# Minibinder design review: an SCP domain-containing protein from Strongyloidea

Target sequence: MMQTITDVKYMIKKSKYTALSEVNFQRGCLDAHNDLRQRYGVAPLMWSAELADMAHAWAVKLSDRGRILYPELPGIGENILLTEANEHSHLPTGAEVVTSWESEVDQFDFDRPRWNPKCQRFSQMVWRDTTELGAARAWNTAKNCVAVVCFYRPSGNSNAPGTFYFSLIYFLHSLVS

Starting binder: MSKAERRADERIRNLYYFAKVAVEGLRKQGLAKEILEVREVVLEVVRAIEKRDEEEAERKFKGFLVYREKVYAIIASQ

Modelled complex:
Amino acid sequence: MMQTITDVKYMIKKSKYTALSEVNFQRGCLDAHNDLRQRYGVAPLMWSAELADMAHAWAVKLSDRGRILYPELPGIGENILLTEANEHSHLPTGAEVVTSWESEVDQFDFDRPRWNPKCQRFSQMVWRDTTELGAARAWNTAKNCVAVVCFYRPSGNSNAPGTFYFSLIYFLHSLVS
Amino acid sequence: MSKAERRADERIRNLYYFAKVAVEGLRKQGLAKEILEVREVVLEVVRAIEKRDEEEAERKFKGFLVYREKVYAIIASQ
């Protein structure tokens, strides 16, 4: 019977998922954002407990749902990852998530810009006028679904109409990468 | 879209078109230091636009237009 063995495996993985683990995730997420922002010459983000509480509530909802749903929160930007806690024995760290979102910018066509949520992930992380970050992670062990949610305030893209702002910023970065 | 947002959009489009043309032309001439200079000049104007300070944005953009013509002349000299 696979139920007992599977239950023990998930219980062991769940025991590594603690309150300290979530604080470590949140610190890592903030630090990784601010390391990235330093490379792009923008001021660091400040942690917001309000945004983090909102991110936790949304992450729980997404982990139960098993499919991404973006909230309609005026003035708040968001980045979301949905994944599994598989045999690799750890949940996504803040550094891993930020690195993954940064690397996804390579898929955007900066010469023919169009709507692409993956490009908005990078843009939001380095958005100059954004000042606050709150992040959280939640794990539904029954579905093996992990949700990572980052909320940003003020939302990115609020002061740059059209897609050419993103194309310009990404092009200029490419000249020193 | 407000008048201020429209002006910002027009300036961003001008900066983007210039950056693409200038870097391509300077690269063909092997002028790597000038490429980095273009980047810094363009970023300075972008920062002014992001502040939503119309006087600063206009002043920086006017200075950029003078710089732009200098770069176009360099590229056209070949």

All structures and outcomes here are computed predictions, and none has been checked by experiment.

## R27Y/E50K/R52N

In predicted binding, R27Y/E50K/R52N was a step backward from the starting design. Binder E50 had formed a salt bridge with target R128, and binder R52 a hydrogen bond to the target's S158 backbone. A lysine facing R128 may have been repelled, but the mutant could not be placed reliably enough to tell.

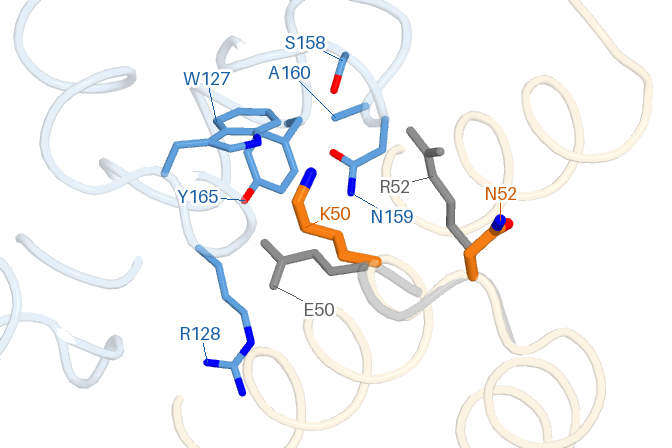
E50K and R52N laid onto the earlier pose near target R128, S158 and Y165, with old side chains gray, new ones orange and target residues blue. Dashes in these pictures mark polar contacts in a single prediction; the text counts only contacts that most of the models share.

## E5Y/R27K/V46Q/R47D

The binder with E5Y/R27K/V46Q/R47D was a much weaker predicted hit than the running best, still the starting design. R47D removed a positive charge beside target R128, but V46Q put a polar group at the edge of the target's hydrophobic Y165, L168 and I169. With no dependable model of the complex, the cause remained open.

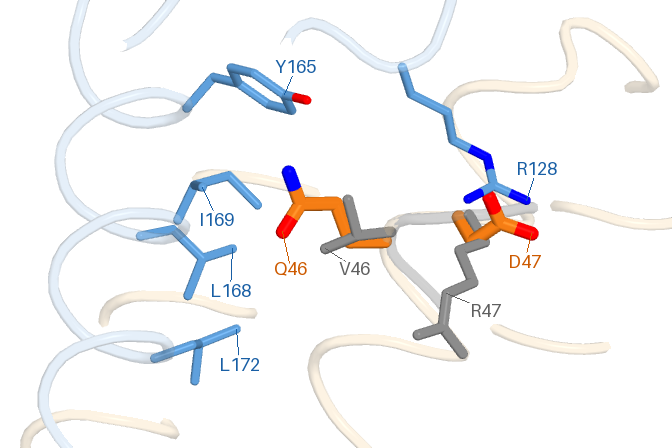
R47D and V46Q laid onto the earlier pose near target R128, Y165 and L168.

## E50N

With E50N in place, the target was predicted to be engaged far better, and this mutant became the running best. The asparagine gave up the salt bridge but hydrogen-bonded to target R128, Y165 and the Y40 backbone, and lay against target G41 and V42. Binder L43 gained contact with target Y40, and binder R47 no longer held its charge near R128. A short amide that both donates and accepts hydrogen bonds apparently suited this site better than a carboxylate.

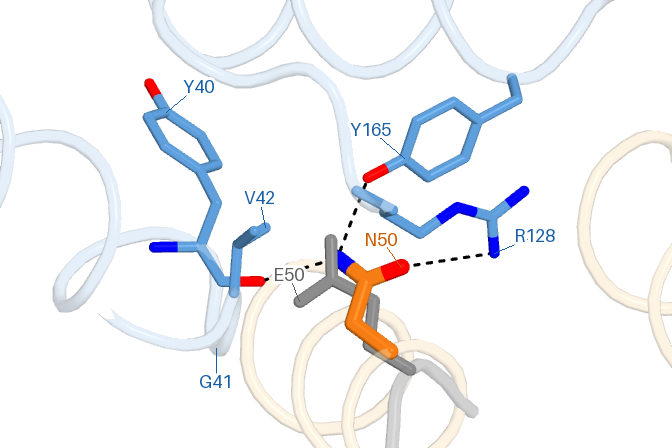
E50N among target Y40, G41, V42, R128 and Y165, with the old binder laid onto the new pose.

## V23A/R39Y/V42L

V23A/R39Y/V42L sharply reduced predicted affinity relative to the running best and left the binding mode uncertain. Binder V23 and V42 had covered target L168, F171, L172 and L175, while binder R39 had hydrogen-bonded to the L172 backbone. Together, the replacements probably spoiled the fit along this hydrophobic target helix.

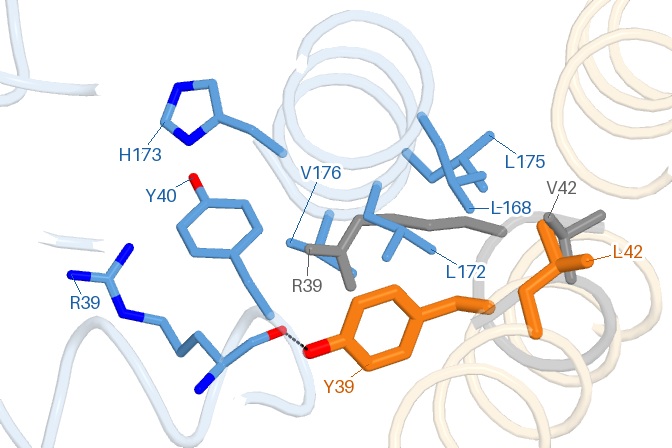
R39Y and V42L beside target L168, L172, L175 and V176.

## L36F/V46Y/I49L/N50S

In modelled binding, L36F/V46Y/I49L/N50S was a long step backward from the running best. No reliable complex emerged. Serine may have been too short to keep binder N50's hydrogen bonds, and tyrosine too large for the space binder V46 had filled against target L168.

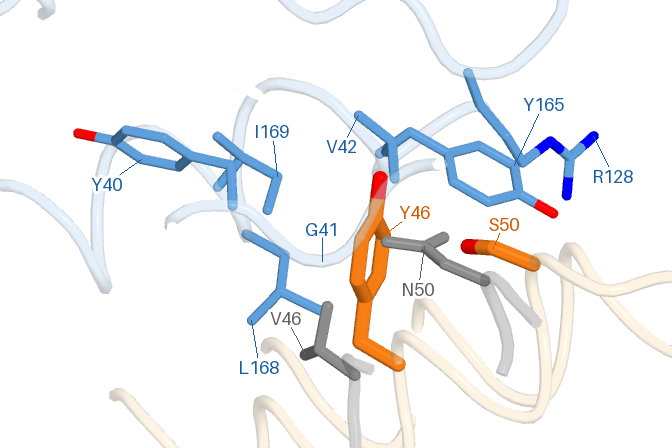
V46Y and N50S near target Y40, R128, Y165 and L168.

## R47D

The binder with R47D alone was a far weaker predicted hit than the running best. Following E50N, binder R47 had rested against target Y40 and G41 and hydrogen-bonded to the target's R39 backbone. Aspartate lacks arginine's reach and cannot donate to a backbone carbonyl, a likely explanation although the mutant's own contacts were unresolved.

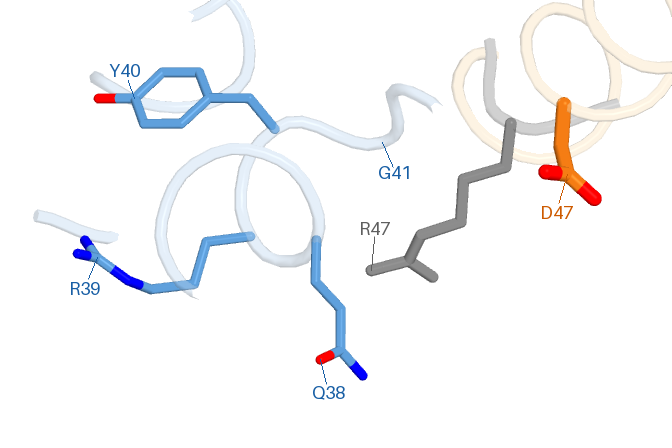
R47D beside target Q38, R39, Y40 and G41.

## L15Q/L43N/N50Q

With L15Q/L43N/N50Q in place, predicted engagement was far worse than for the running best, and the binder's position was uncertain. Binder L15 had contacted target L168, and binder L43 target Y40 and L172. Polar replacements probably weakened that hydrophobic cover, while glutamine's extra methylene may have displaced the amide at position 50.

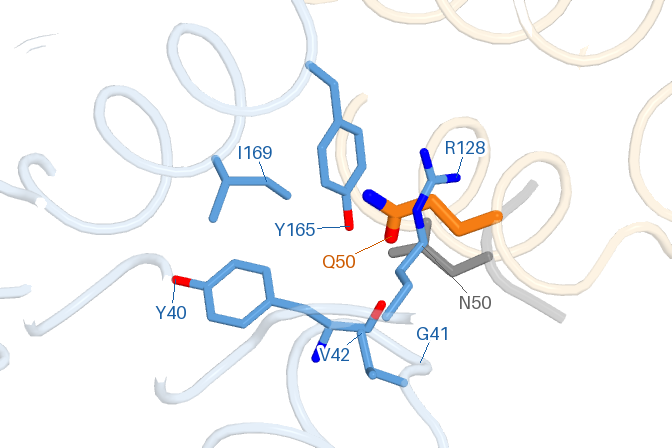
N50Q laid onto the earlier pose near target Y40, R128 and Y165.

## A19M/R47S/N50Y

A19M/R47S/N50Y was computed to lower affinity greatly compared with the running best. It removed binder R47 and N50, which had bonded to the target backbone at R39 and Y40, a plausible source of the loss. Without a trustworthy complex, the effect of methionine beside target F171 could not be judged.

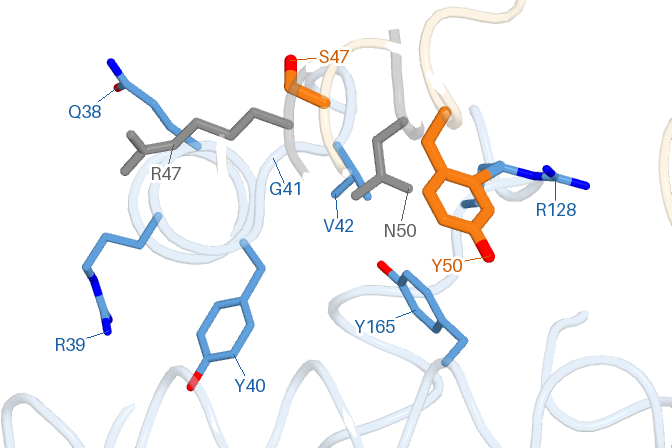
N50Y and R47S near target R39, Y40, R128 and Y165.

## Y16R/Y17E/K20F

In predicted binding, Y16R/Y17E/K20F was an improvement over the running best, and all three replacements were carried forward. Binder R16 hydrogen-bonded to target S167, whereas the tyrosine had bonded to the target's F110 backbone. Binder F20 gave up lysine's bond to that backbone and its salt bridge with target D111, and sat among target F110, P113 and F171. Binder E17 lost the contact with target F164. An aromatic ring in that nonpolar cluster may have outweighed the losses, but no replacement was tested alone.

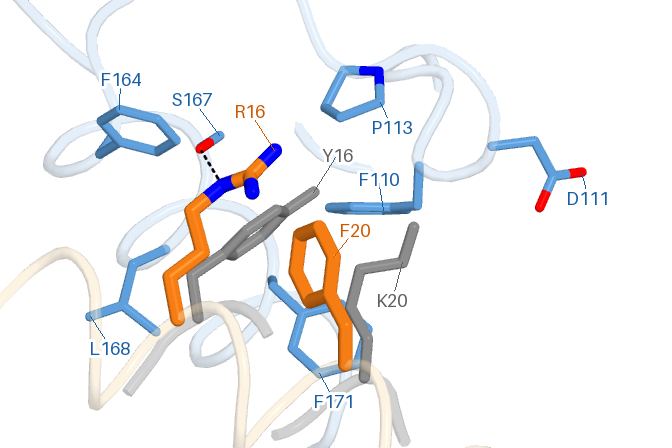
Y16R and K20F against target F110, P113, S167 and F171.

## R16Y/V21E/N50E

The binder with R16Y/V21E/N50E was expected to be a much weaker hit than the running best, and it found no convincing placement. Binder V21 had made no lasting target contact. The other two replacements restored starting residues, and undoing the favorable E50N probably contributed to the drop.

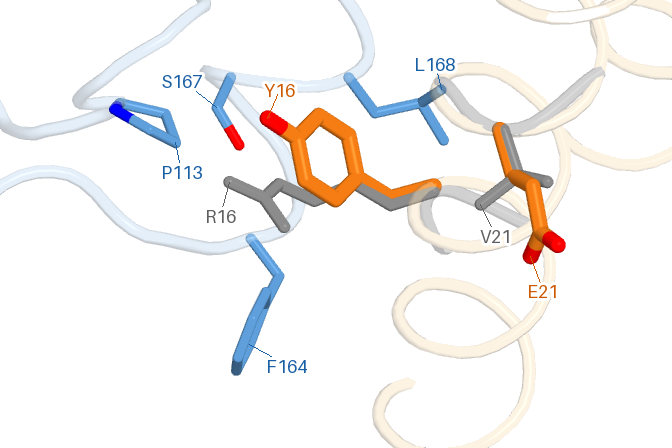
R16Y and V21E laid onto the earlier pose, with target P113, F164, S167 and L168.

## I35M/R47L/N50V/K51L

With I35M/R47L/N50V/K51L in place, modelled engagement fell far below that of the running best. Leucine and valine side chains cannot make the hydrogen bonds that binder R47 and N50 had supplied. This suggested that hydrophobic contact was not enough around target Y40, though the mutant's geometry remained uncertain.

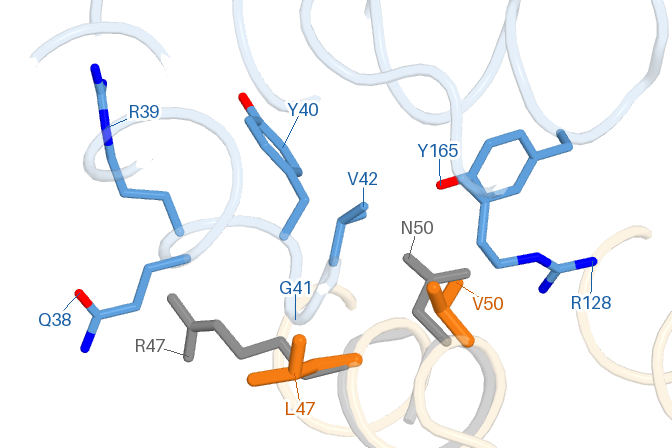
N50V and R47L laid onto the earlier pose near target R39, Y40 and R128.

## R52T

R52T caused a large loss of predicted affinity relative to the running best. Binder R52, in a loop, had by then formed a salt bridge with target D129 while lying against target R128 despite their like charges. The mutant gave no reliable structure, but a short, neutral threonine presumably forfeited that bridge.

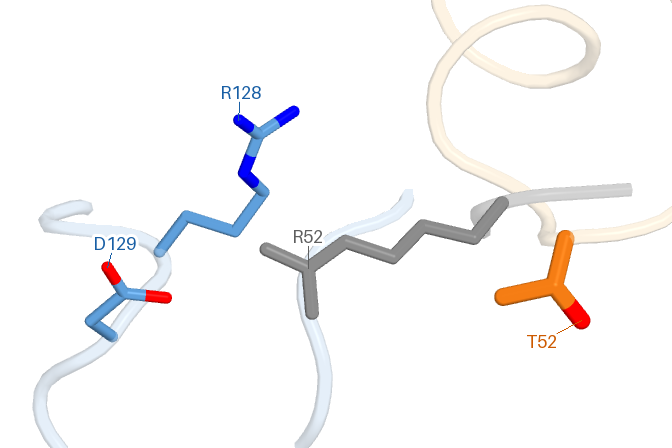
R52T laid onto the earlier pose beside target R128 and D129.

## A19I/A32E/I49Q/K62E

In computed binding, A19I/A32E/I49Q/K62E improved on the running best, and all four replacements were kept. Binder I19 met target F171, as alanine had, while the other three made no stable target contact. Binder L15 and K51 gained contact with target L168 and G41 respectively, and binder R16 and V42 lost theirs with L168. Isoleucine may have covered F171 more fully, but its share of the gain was not isolated.

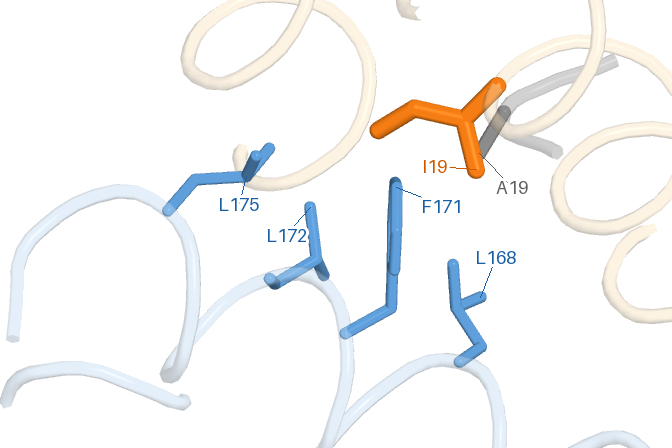
A19I beside target L168, F171, L172 and L175.

## I12Y/R13Y/L43F

The binder with I12Y/R13Y/L43F was a far weaker modelled hit than the running best. Binder I12 had nestled among target F164, Y165 and L168, with binder R13 against F164 and binder L43 against target Y40. Three aromatic rings may have crowded these sites, although no dependable structure showed it.

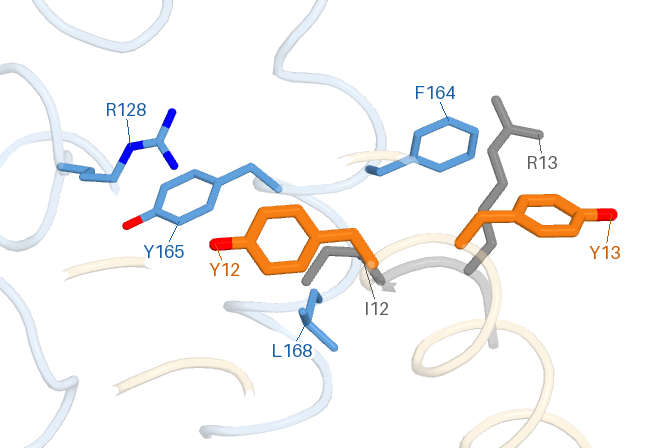
I12Y and R13Y near target F164, Y165 and L168.

## R16P/V46I/Q49F

With R16P/V46I/Q49F in place, the target was predicted to be engaged far worse than by the running best. Proline removed the side chain bonded to target S167 and probably distorted the binder's first helix. The mutant could not be positioned reliably, leaving the roles of the two second-helix replacements unknown.

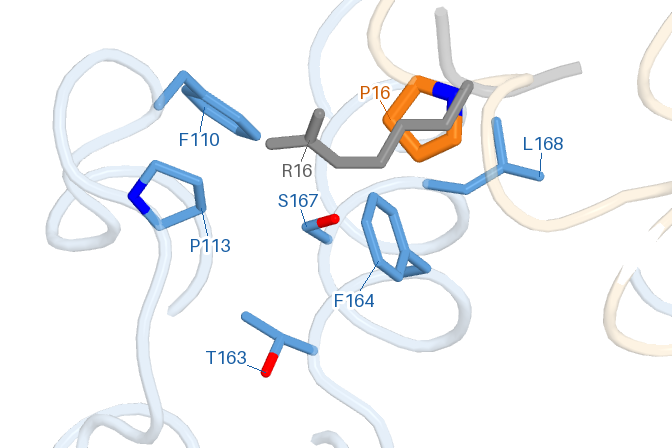
R16P laid onto the earlier pose near target P113, F164 and S167.

## I12V/R16K/R47E

I12V/R16K/R47E steeply reduced computed affinity compared with the running best and left the complex unresolved. Like R47D, R47E put an acid where arginine had bonded to the target's R39 backbone, a likely cost. The smaller binder residues at 12 and 16 may also have loosened contact around target F164.

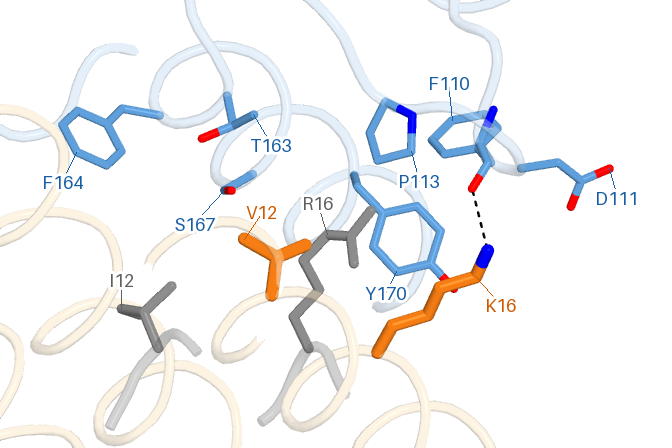
R16K and I12V near target P113, F164 and S167.

## Y16R/Y17E/A19I/K20F/A32E/I49Q/E50N/K62E

The overall best design carried these eight replacements. Its interface was modelled with confidence, and it was predicted to bind far better than the starting design.

Final binder: MSKAERRADERIRNLREFIFVAVEGLRKQGLEKEILEVREVVLEVVRAQNKRDEEEAERKFEGFLVYREKVYAIIASQ

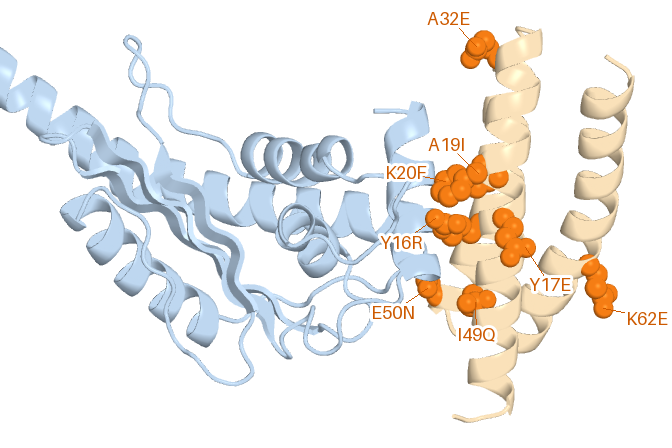
The whole final complex, with the target pale blue, the binder pale orange and side chains that differ from the start as orange spheres.

## What the predictions favored

Along the target helix from F164 to V176, the predictions favored close hydrophobic cover. Aliphatic binder residues at 12, 15, 19, 23 and 42 supplied it, with binder F20 against target F110 and F171 and binder L43 against target Y40. Binder R16 and R39 added hydrogen bonds to target S167 and the L172 backbone. These positions were only changed in groups, so their individual preferences remained tentative.

The clearest evidence came from single replacements at the polar site. These favored binder N50 for bonding to target Y40, R128 and Y165, binder R47 for reaching the target's R39 backbone, and binder R52 for pairing with target D129.

The predictions argued against an acid at binder position 47, threonine at 52 and giving up N50. Less directly, they disfavored aromatic bulk at 12, 43 or 46, polar residues at 15, 43 or 46, and proline in the first helix.